Designing an antibody against extracellular metalloproteinase 3

The target is extracellular metalloproteinase 3, possibly just one domain of it: MPATDALQPPLTKAERQICKEYGGWTNFMQSMGLKPWDSDDAEEGKAILAAFAMRDKEEEDKAANNKTNSSSGSKSG

The starting binder is an antibody Fv: VH: EVQLVESGGGLVQPGGSLRLSCAASGFSISNVYIHWVRQAPGKGLEWVASINASDGSTSYADSVKGRFTISADTSKNTAYLQMNSLRAEDTAVYYCARRSGFSYRGIMIFGAAYYWGQGTLVTVSS VL: DIQMTQSPSSLSASVGDRVTITCRASQSDDFGFAWYQQKPGKAPKLLIYSATKLRSGVPSRFSGSRSGTDFTLTISSLQPEDFATYYCQQGASPRLTFGQGTKVEIK

Here is the predicted structure of the unmutated complex.
Amino acid sequence: MPATDALQPPLTKAERQICKEYGGWTNFMQSMGLKPWDSDDAEEGKAILAAFAMRDKEEEDKAANNKTNSSSGSKSG
Amino acid sequence: EVQLVESGGGLVQPGGSLRLSCAASGFSISNVYIHWVRQAPGKGLEWVASINASDGSTSYADSVKGRFTISADTSKNTAYLQMNSLRAEDTAVYYCARRSGFSYRGIMIFGAAYYWGQGTLVTVSS
Amino acid sequence: DIQMTQSPSSLSASVGDRVTITCRASQSDDFGFAWYQQKPGKAPKLLIYSATKLRSGVPSRFSGSRSGTDFTLTISSLQPEDFATYYCQQGASPRLTFGQGTKVEIK
């Protein structure tokens, strides 16, 4: 576990889950081409995680809406 | 320390060509979008072109389509703007800027442009 | 395409005044939305990202807000160093669309 993982800023539950999928804060930041110890890069990294979490939320909402429409649908009209 | 340094600007006649360079340091250009943004004297900011060096995808403003080509050489960590068939209205300071842009679950997501170079002046004049 | 209408194009104000600059976008997208300050002879400098978030080191007198497709930059108490041109930027695509700019002049 890289020592720079301790520099992870406060994240929401959704953001932490995405960060974990990348293997932690250092691995996430490296995957984005960002330095985990730099304050500007850390701001950018958190903003990216927030955007990914919002994207996941939108897909969840879209899937729920589509399932509701499909399950109640009738071919007669 | 993140830096972007533009070079290659100068005086050129209409119909001429120039190649601008944007040398990046402190980060890899393969993980971000590099943009060229220009500013004519006394005017606002105008986006010109973008490249994602990881997949080579490019986008251009309508005013430069067919005349300008953006490219990147990841081994030199440098982006380029090849400008052909230059016109007087292309006279501007040309900035390069770094912006986060990533594919996530099939959708592109873009951040702000945190880092800008100092600009290089292109003057197109008879 | 995202279209941006920034207003006013210029304004004059006194030190201590509250200044408000507005961008109207054709679509709303907080994450890609940013505000920049540009002083003469310098590159633009990021002030506000994700529509409302201050970049580290930016004075707290700057703030960003959104109501629908209207985005607002506010300077709560104008200082002499705030003489500059301000740009909004919306970027839901690889295109980096800017507003027309607002030149803020100190009376």

The site is mostly helical. On the target, Met32, Ala47, Ile48, Ala51 and Phe52 offer nonpolar surface, flanked by acidic residues including Asp40, Glu43, Glu44, Asp56 and Glu58. The binder's heavy-chain CDR-H3 loop makes most of the starting contacts, with the light chain alongside. Numbering runs sequentially along each chain, without an antibody numbering scheme.

All structures and shifts in binding described here are computed, and none is confirmed by measurement. Each step modifies the current lead, the best design so far, and is compared with it.

1. Does binding survive heavy-chain S100H/G111I intact? Result: Yes, and it is predicted to improve greatly. His100 keeps the serine's hydrogen bond to target Glu44. Ile111 rests against target Ala47 and Ile48, where glycine made no steady contact. Covering this nonpolar patch plausibly helps, though the changes come together and the pose shifts. Both are carried forward.

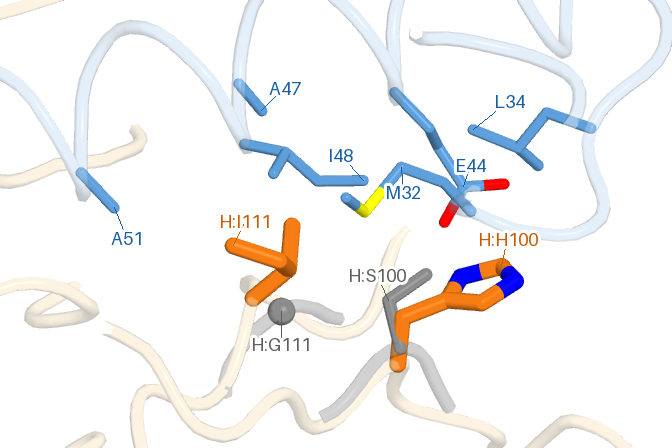
Heavy-chain S100H/G111I near target Glu44, Ala47 and Ile48, with old side chains gray, new ones orange and target residues blue. The close-ups each come from a single predicted structure, whose polar contacts are dashed; only those that persist from model to model count as bonds in the text.

2. Should I expect heavy-chain N31D/Y104Q to boost binding? Result: No, expect a steep decline. In the current lead, Asn31 only grazes the target, while Tyr104 lies against target Phe52, Arg55 and Asp56 and hydrogen-bonds to Asp56. Losing that ring is the likelier cause, but the variant cannot be placed reliably enough to check.

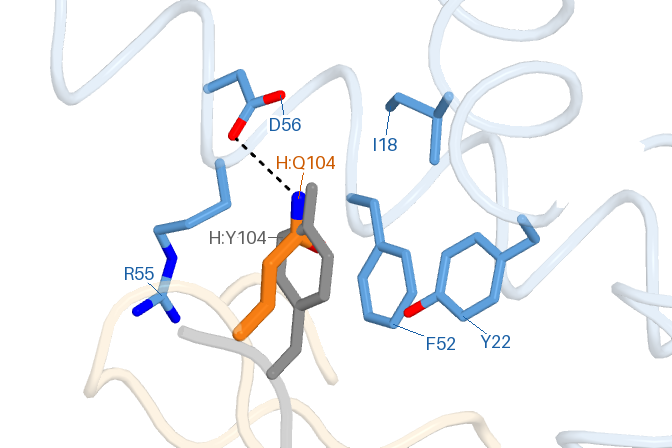
Heavy-chain Y104Q with target Phe52, Arg55 and Asp56.

3. How does heavy-chain Y104N/I111R affect recognition of the target? Result: Predicted recognition suffers badly. In a different pose, Asn104 touches target Phe52 and hydrogen-bonds to Tyr22, but leaves Arg55 and Asp56. Arg111 abandons target Ala47 and Ile48 for Leu34 and a salt bridge with Glu44. The new polar bonds apparently cannot replace the lost packing.

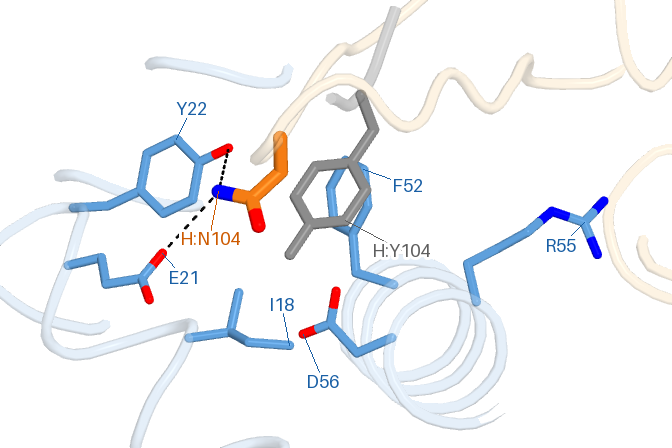
Heavy-chain Y104N with target Tyr22, Phe52, Arg55 and Asp56.

4. Is heavy-chain I107V/Y114I better, worse or a tie? Result: Better, by prediction. Val107 eases away from target Arg55, and Ile114 keeps target Glu43 and Glu44 while releasing Ala47. Elsewhere, light-chain Ser50 gains a hydrogen bond to the backbone of target Ala51, and light-chain Tyr49 reaches target Lys46. Smaller side chains may let their neighbours settle closer. Both changes join the current lead.

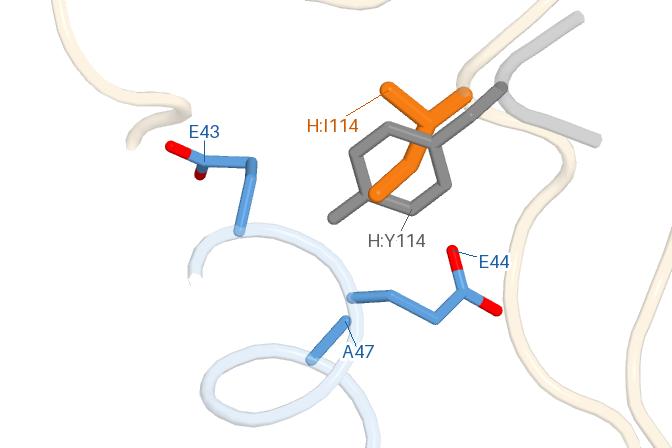
Heavy-chain Y114I with target Glu43, Glu44 and Ala47.

5. Is heavy-chain I114W with light-chain D29V affinity-enhancing, affinity-reducing or neutral? Result: Affinity-reducing, as modelled. Trp114 regains target Ala47, but heavy-chain Val2 loses target Asp40. Light-chain position 29 makes no steady contact before or after, so bulk at heavy-chain 114 is the likelier problem, in line with step 4.

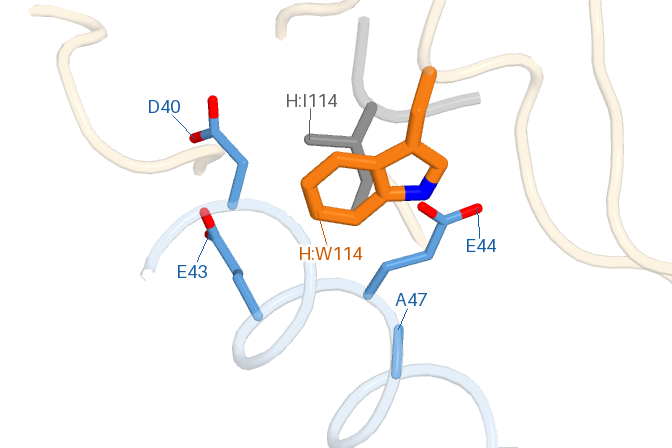
Heavy-chain I114W with target Asp40, Glu43, Glu44 and Ala47.

6. Does binding hold up under heavy-chain H100R with light-chain S50L? Result: No, it is predicted to weaken sharply. Arg100 turns histidine's hydrogen bond with target Glu44 into a salt bridge. Leu50 touches target Ala47 and Ala51 but, having no hydroxyl, loses serine's bond to the Ala51 backbone. That loss, or the added bulk at either position, may outweigh the charge pairing.

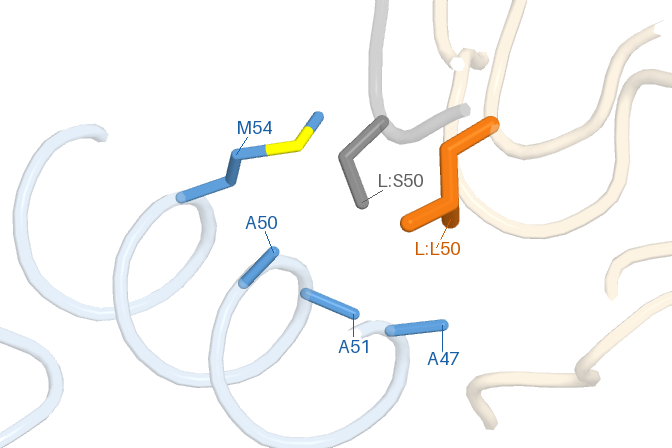
Light-chain S50L with target Ala47, Ala50 and Ala51.

7. Should I expect a boost from heavy-chain G26Y/R105G/I109L with light-chain Y49H? Result: No, expect a large drop. Gly105 gives up arginine's salt bridges to target Glu21 and Asp56. His49 hydrogen-bonds to target Glu43 but loses Lys46 and Ala50. Tyr26 and Leu109 preserve their predecessors' contacts, so the first two changes look more suspect, though the whole pose shifts.

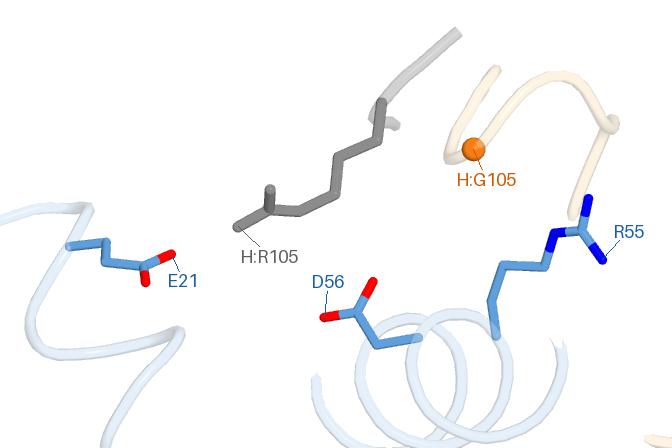
Heavy-chain R105G with target Glu21, Arg55 and Asp56.

8. What does heavy-chain Y104I with light-chain R55L do to recognition? Result: Computed recognition suffers severely. The changes remove the tyrosine lying against target Phe52, Arg55 and Asp56, and the arginine touching target Glu43. No trustworthy pose emerges, so contacts cannot explain the result, but a nonpolar substitute for Tyr104 does not suffice in this pairing.

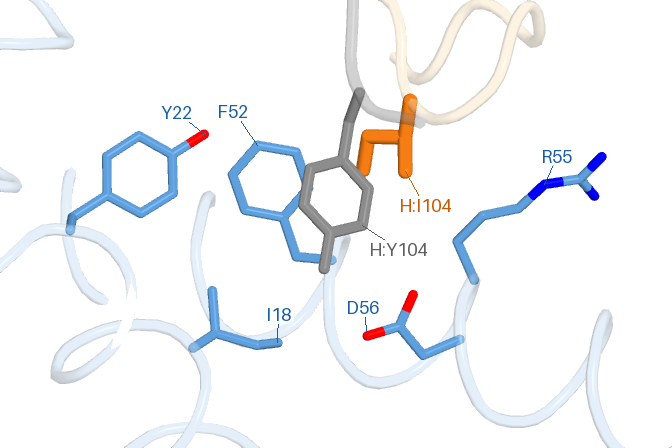
Heavy-chain Y104I with target Phe52, Arg55 and Asp56.

9. Which tag fits heavy-chain Y104L/R105Q with light-chain D30S/S56N: better, worse or tie? Result: Far worse, by prediction. The pose shifts, and Leu104 keeps target Phe52 and Arg55 but cannot hydrogen-bond to Asp56. Neutral Gln105 loses both salt bridges, so neither residue holds target Asp56, a plausible cost. In the light chain, Ser30 makes no steady contact, and Asn56 loses side-chain hydrogen bonds to target Glu43 and Lys46.

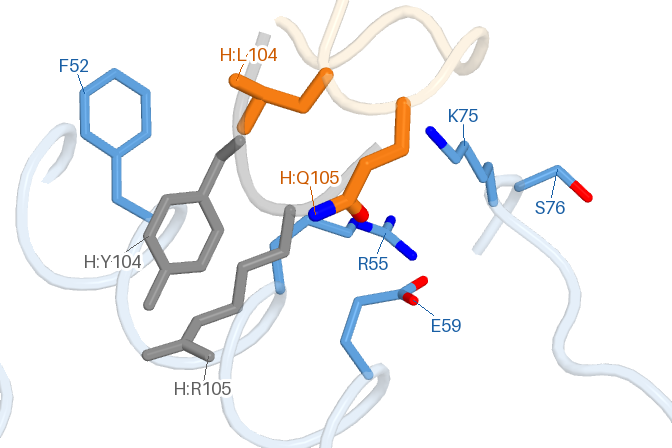
Heavy-chain Y104L/R105Q with target Phe52, Arg55 and Glu59, the old binder overlaid on the new pose.

10. Does light-chain F31L/Y49Q enhance affinity, reduce it or leave it alone? Result: It reduces predicted affinity. Leu31 retains target Ala51, Met54 and Arg55 but falls short of Glu58. Gln49 merely brushes target Ala47, where tyrosine covered Lys46, Ala47 and Ala50. Broad rings seem to suit this helix face better.

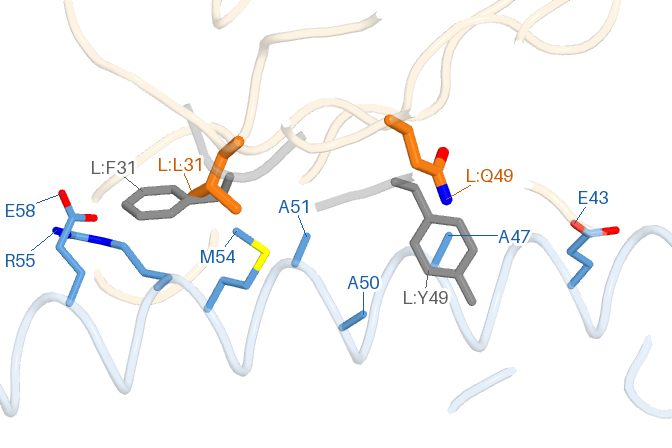
Light-chain F31L/Y49Q with target Ala47, Ala50, Ala51, Met54 and Glu58.

11. Does binding come through heavy-chain Y104G with light-chain S56R intact? Result: No, modelled binding weakens greatly. Gly104 keeps only a faint touch on target Phe52, and the pose shifts. Arg56 gains a salt bridge to target Asp40 but loses serine's side-chain bonds to Glu43 and Lys46. Losing Tyr104 is again the likely main cost.

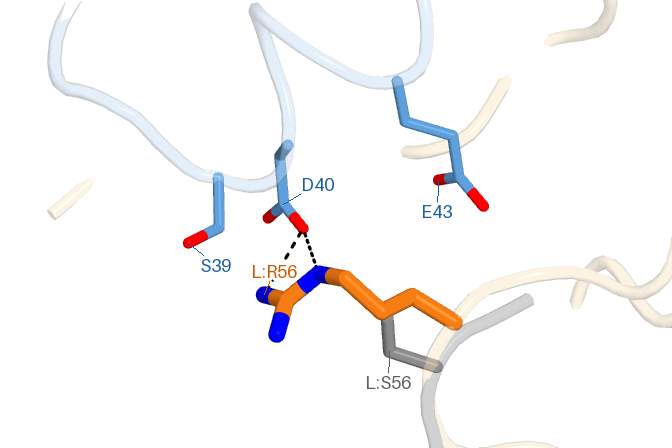
Light-chain S56R with target Ser39, Asp40 and Glu43, the old binder overlaid on the new pose.

12. Should I expect heavy-chain N31S with light-chain D29V/F31Y/K53T to boost binding? Result: Yes, a boost is predicted. Val29 now rests on target Glu58, and removing aspartate's charge may ease that approach. Light-chain Tyr31 keeps all of phenylalanine's contacts, while light-chain Tyr49 gains a hydrogen bond to target Glu43. Thr53 gives up a salt bridge to target Glu15, and heavy-chain Ser31 makes no steady contact. All four are carried forward, and none earns sole credit, particularly as D29V also appears in the decline at step 5.

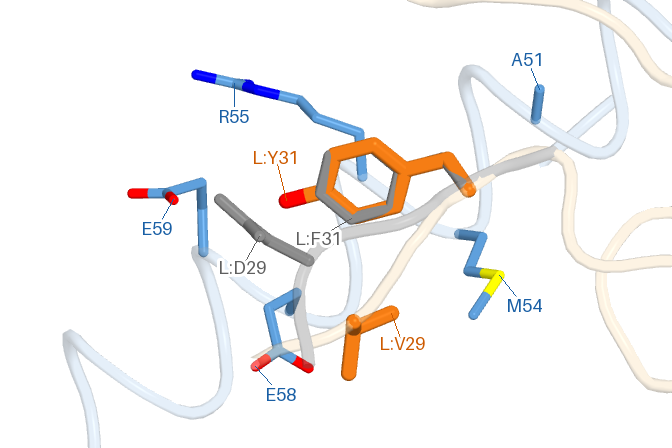
Light-chain D29V/F31Y with target Ala51, Met54, Arg55 and Glu58.

13. How does light-chain D30E/Y49W/S50T/T53A affect recognition? Result: Predicted recognition suffers heavily. Glu30 brings its negative charge near target Glu58. Trp49 loses the hydrogen bond to target Glu43 and contact with Lys46 and Ala50. Thr50 loses the bond to the target's Ala51 backbone despite having a hydroxyl, and Ala53 makes no steady contact. Repulsion and a poorer fit may both contribute.

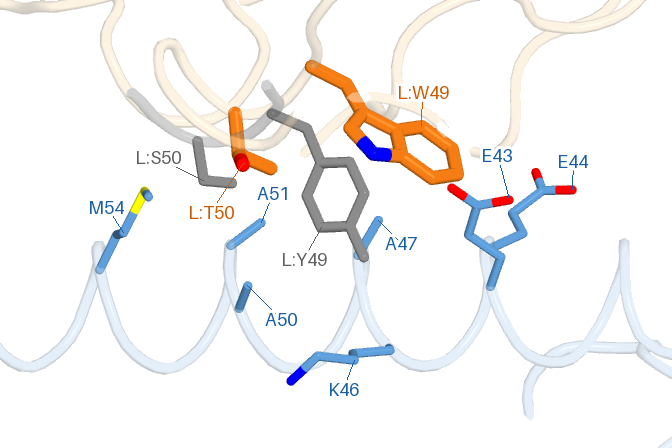
Light-chain Y49W/S50T with target Glu43, Lys46, Ala47, Ala50, Ala51 and Met54.

14. Is heavy-chain H100R/F102I/V107R with light-chain Y31I better, worse or a tie? Result: Much worse, as computed. Ile102 and Ile31 touch the same target residues as the rings they replace, and Arg100 forms a salt bridge with target Glu44. However, Arg107 puts positive charge beside target Arg55, and light-chain Ser50 loses its backbone bond to the target. Either could hurt, as could less snug packing without the rings.

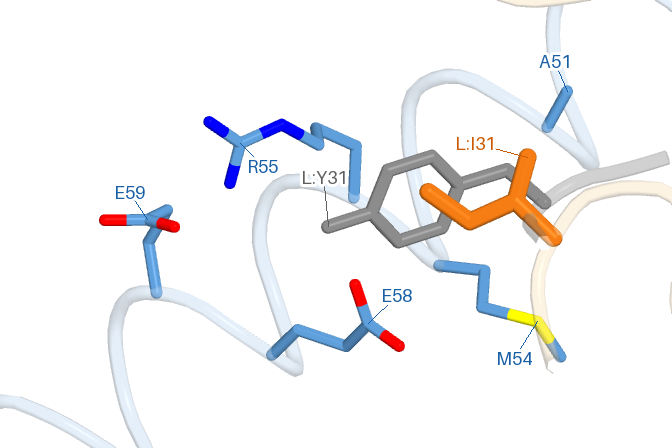
Light-chain Y31I with target Ala51, Met54, Arg55 and Glu58.

15. Is light-chain Y49K/S50I affinity-enhancing, affinity-reducing or neutral? Result: Strongly affinity-reducing, by prediction. Lys49 forms a salt bridge with target Glu43 but loses Lys46 and Ala50. Ile50 touches target Ala50 and Ala51 without serine's hydrogen bond. This stretch of helix appears to prefer a flat ring beside a small polar residue.

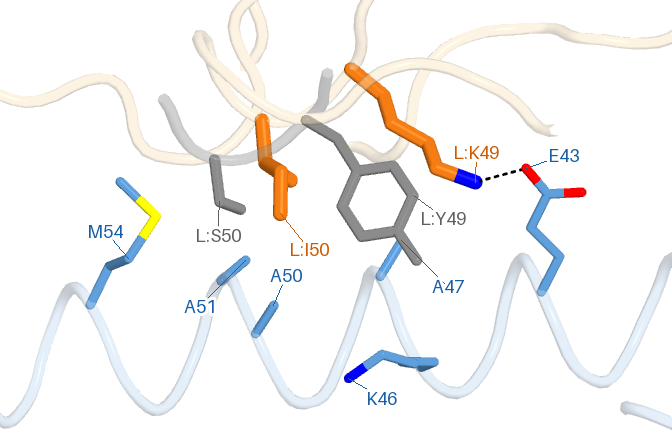
Light-chain Y49K/S50I with target Glu43, Lys46, Ala47, Ala50 and Ala51.

16. Does binding survive heavy-chain F102Y with light-chain Y49N/A51F/R55N? Result: No, it is expected to weaken considerably. Tyr102 keeps target Met32, Ile48 and Phe52 and adds a hydrogen bond to Glu44. In the light chain, Phe51 meets target Met54 and Asn55 bonds to target Glu43. But Asn49 only skims target Ala47, and light-chain Ser50 loses its hold on the helix, losses that probably outweigh the gains.

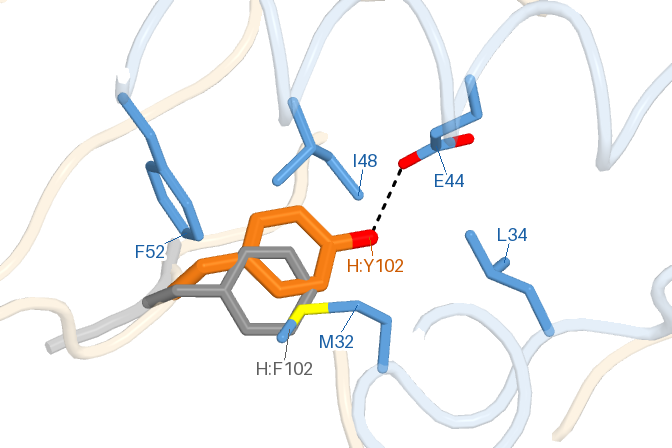
Heavy-chain F102Y with target Met32, Glu44, Ile48 and Phe52.

17. Should I expect a boost from heavy-chain I111S with light-chain R55Y? Result: No, expect a steep decline. Ser111 trades contact with target Ala47 and Ile48 for a hydrogen bond to Glu44. Tyr55 still touches target Glu43, though without arginine's complementary charge. Together with steps 1 and 3, this suggests that heavy-chain 111 should be nonpolar and large enough to reach the helix.

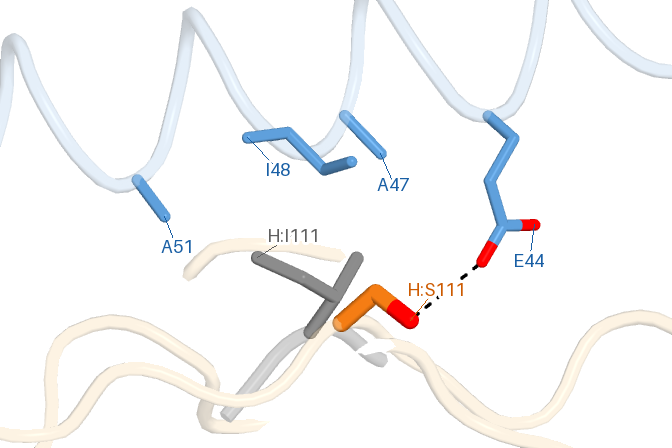
Heavy-chain I111S with target Glu44, Ala47 and Ile48.

18. What is the effect of heavy-chain R98Y with light-chain Y49N on recognition? Result: Modelled recognition suffers greatly. Neither new residue makes steady contact, so the salt bridge to target Glu44 disappears along with everything Tyr49 provided. The pose shifts, and heavy-chain His100 also loses its bond to Glu44. Either change could be responsible.

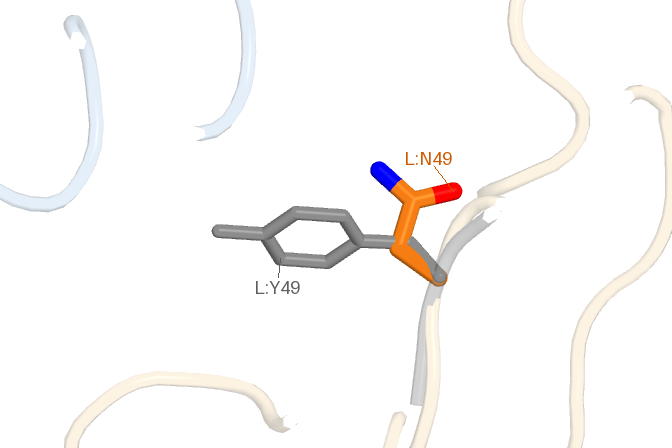
Light-chain Y49N, with the old binder overlaid on the new pose and no target residue near enough to draw.

The best design comes from step 12. It carries heavy-chain N31S/S100H/I107V/G111I/Y114I and light-chain D29V/F31Y/K53T, has a confidently modelled interface, and is predicted to bind far better than the start.

Its sequence is: VH: EVQLVESGGGLVQPGGSLRLSCAASGFSISSVYIHWVRQAPGKGLEWVASINASDGSTSYADSVKGRFTISADTSKNTAYLQMNSLRAEDTAVYYCARRHGFSYRGVMIFIAAIYWGQGTLVTVSS VL: DIQMTQSPSSLSASVGDRVTITCRASQSVDYGFAWYQQKPGKAPKLLIYSATTLRSGVPSRFSGSRSGTDFTLTISSLQPEDFATYYCQQGASPRLTFGQGTKVEIK

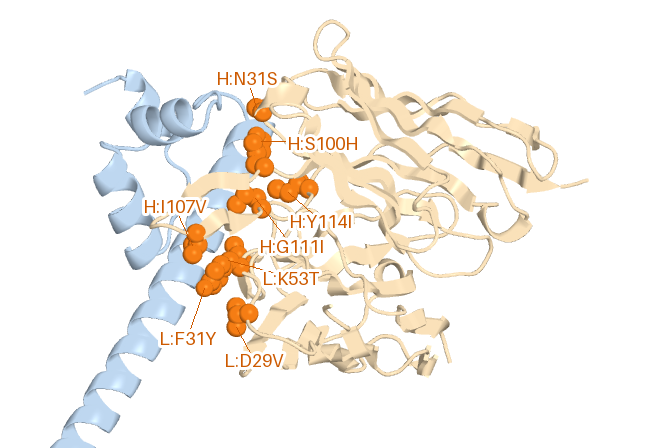
The final complex, with the target pale blue, the binder pale orange and side chains that differ from the start as orange spheres.

So what does this target want? Every step combines changes, so preferences at single positions are inferences. In the heavy chain, the predictions favor nonpolar cover from Phe102, Ile109 and Ile111 over target Met32, Ala47, Ile48 and Phe52. They favor tyrosine at 104, whose ring and hydroxyl together can engage target Phe52, Arg55 and Asp56; every variant replacing it fares far worse. Heavy-chain Arg105 pairs with target Glu21 and Asp56, and Arg98 and His100 hold target Glu44. Moderate size seems best at heavy-chain 107 and 114, and many weaker variants lose the contact between heavy-chain Val2 and target Asp40.

In the light chain, the predictions favor tyrosine at 49 along target Glu43 to Ala50, a small serine at 50 bonding to the target's Ala51 backbone, and an aromatic ring at 31 spanning target Ala51 to Glu58. Light-chain Arg55 and Ser56 complete the hold on target Glu43.

They argue against removing those rings, making heavy-chain 111 polar, enlarging light-chain 50, or adding like charge beside target Arg55 or Glu58. Acidic as the site is, no variant that trades an existing fit for a new salt bridge comes out ahead.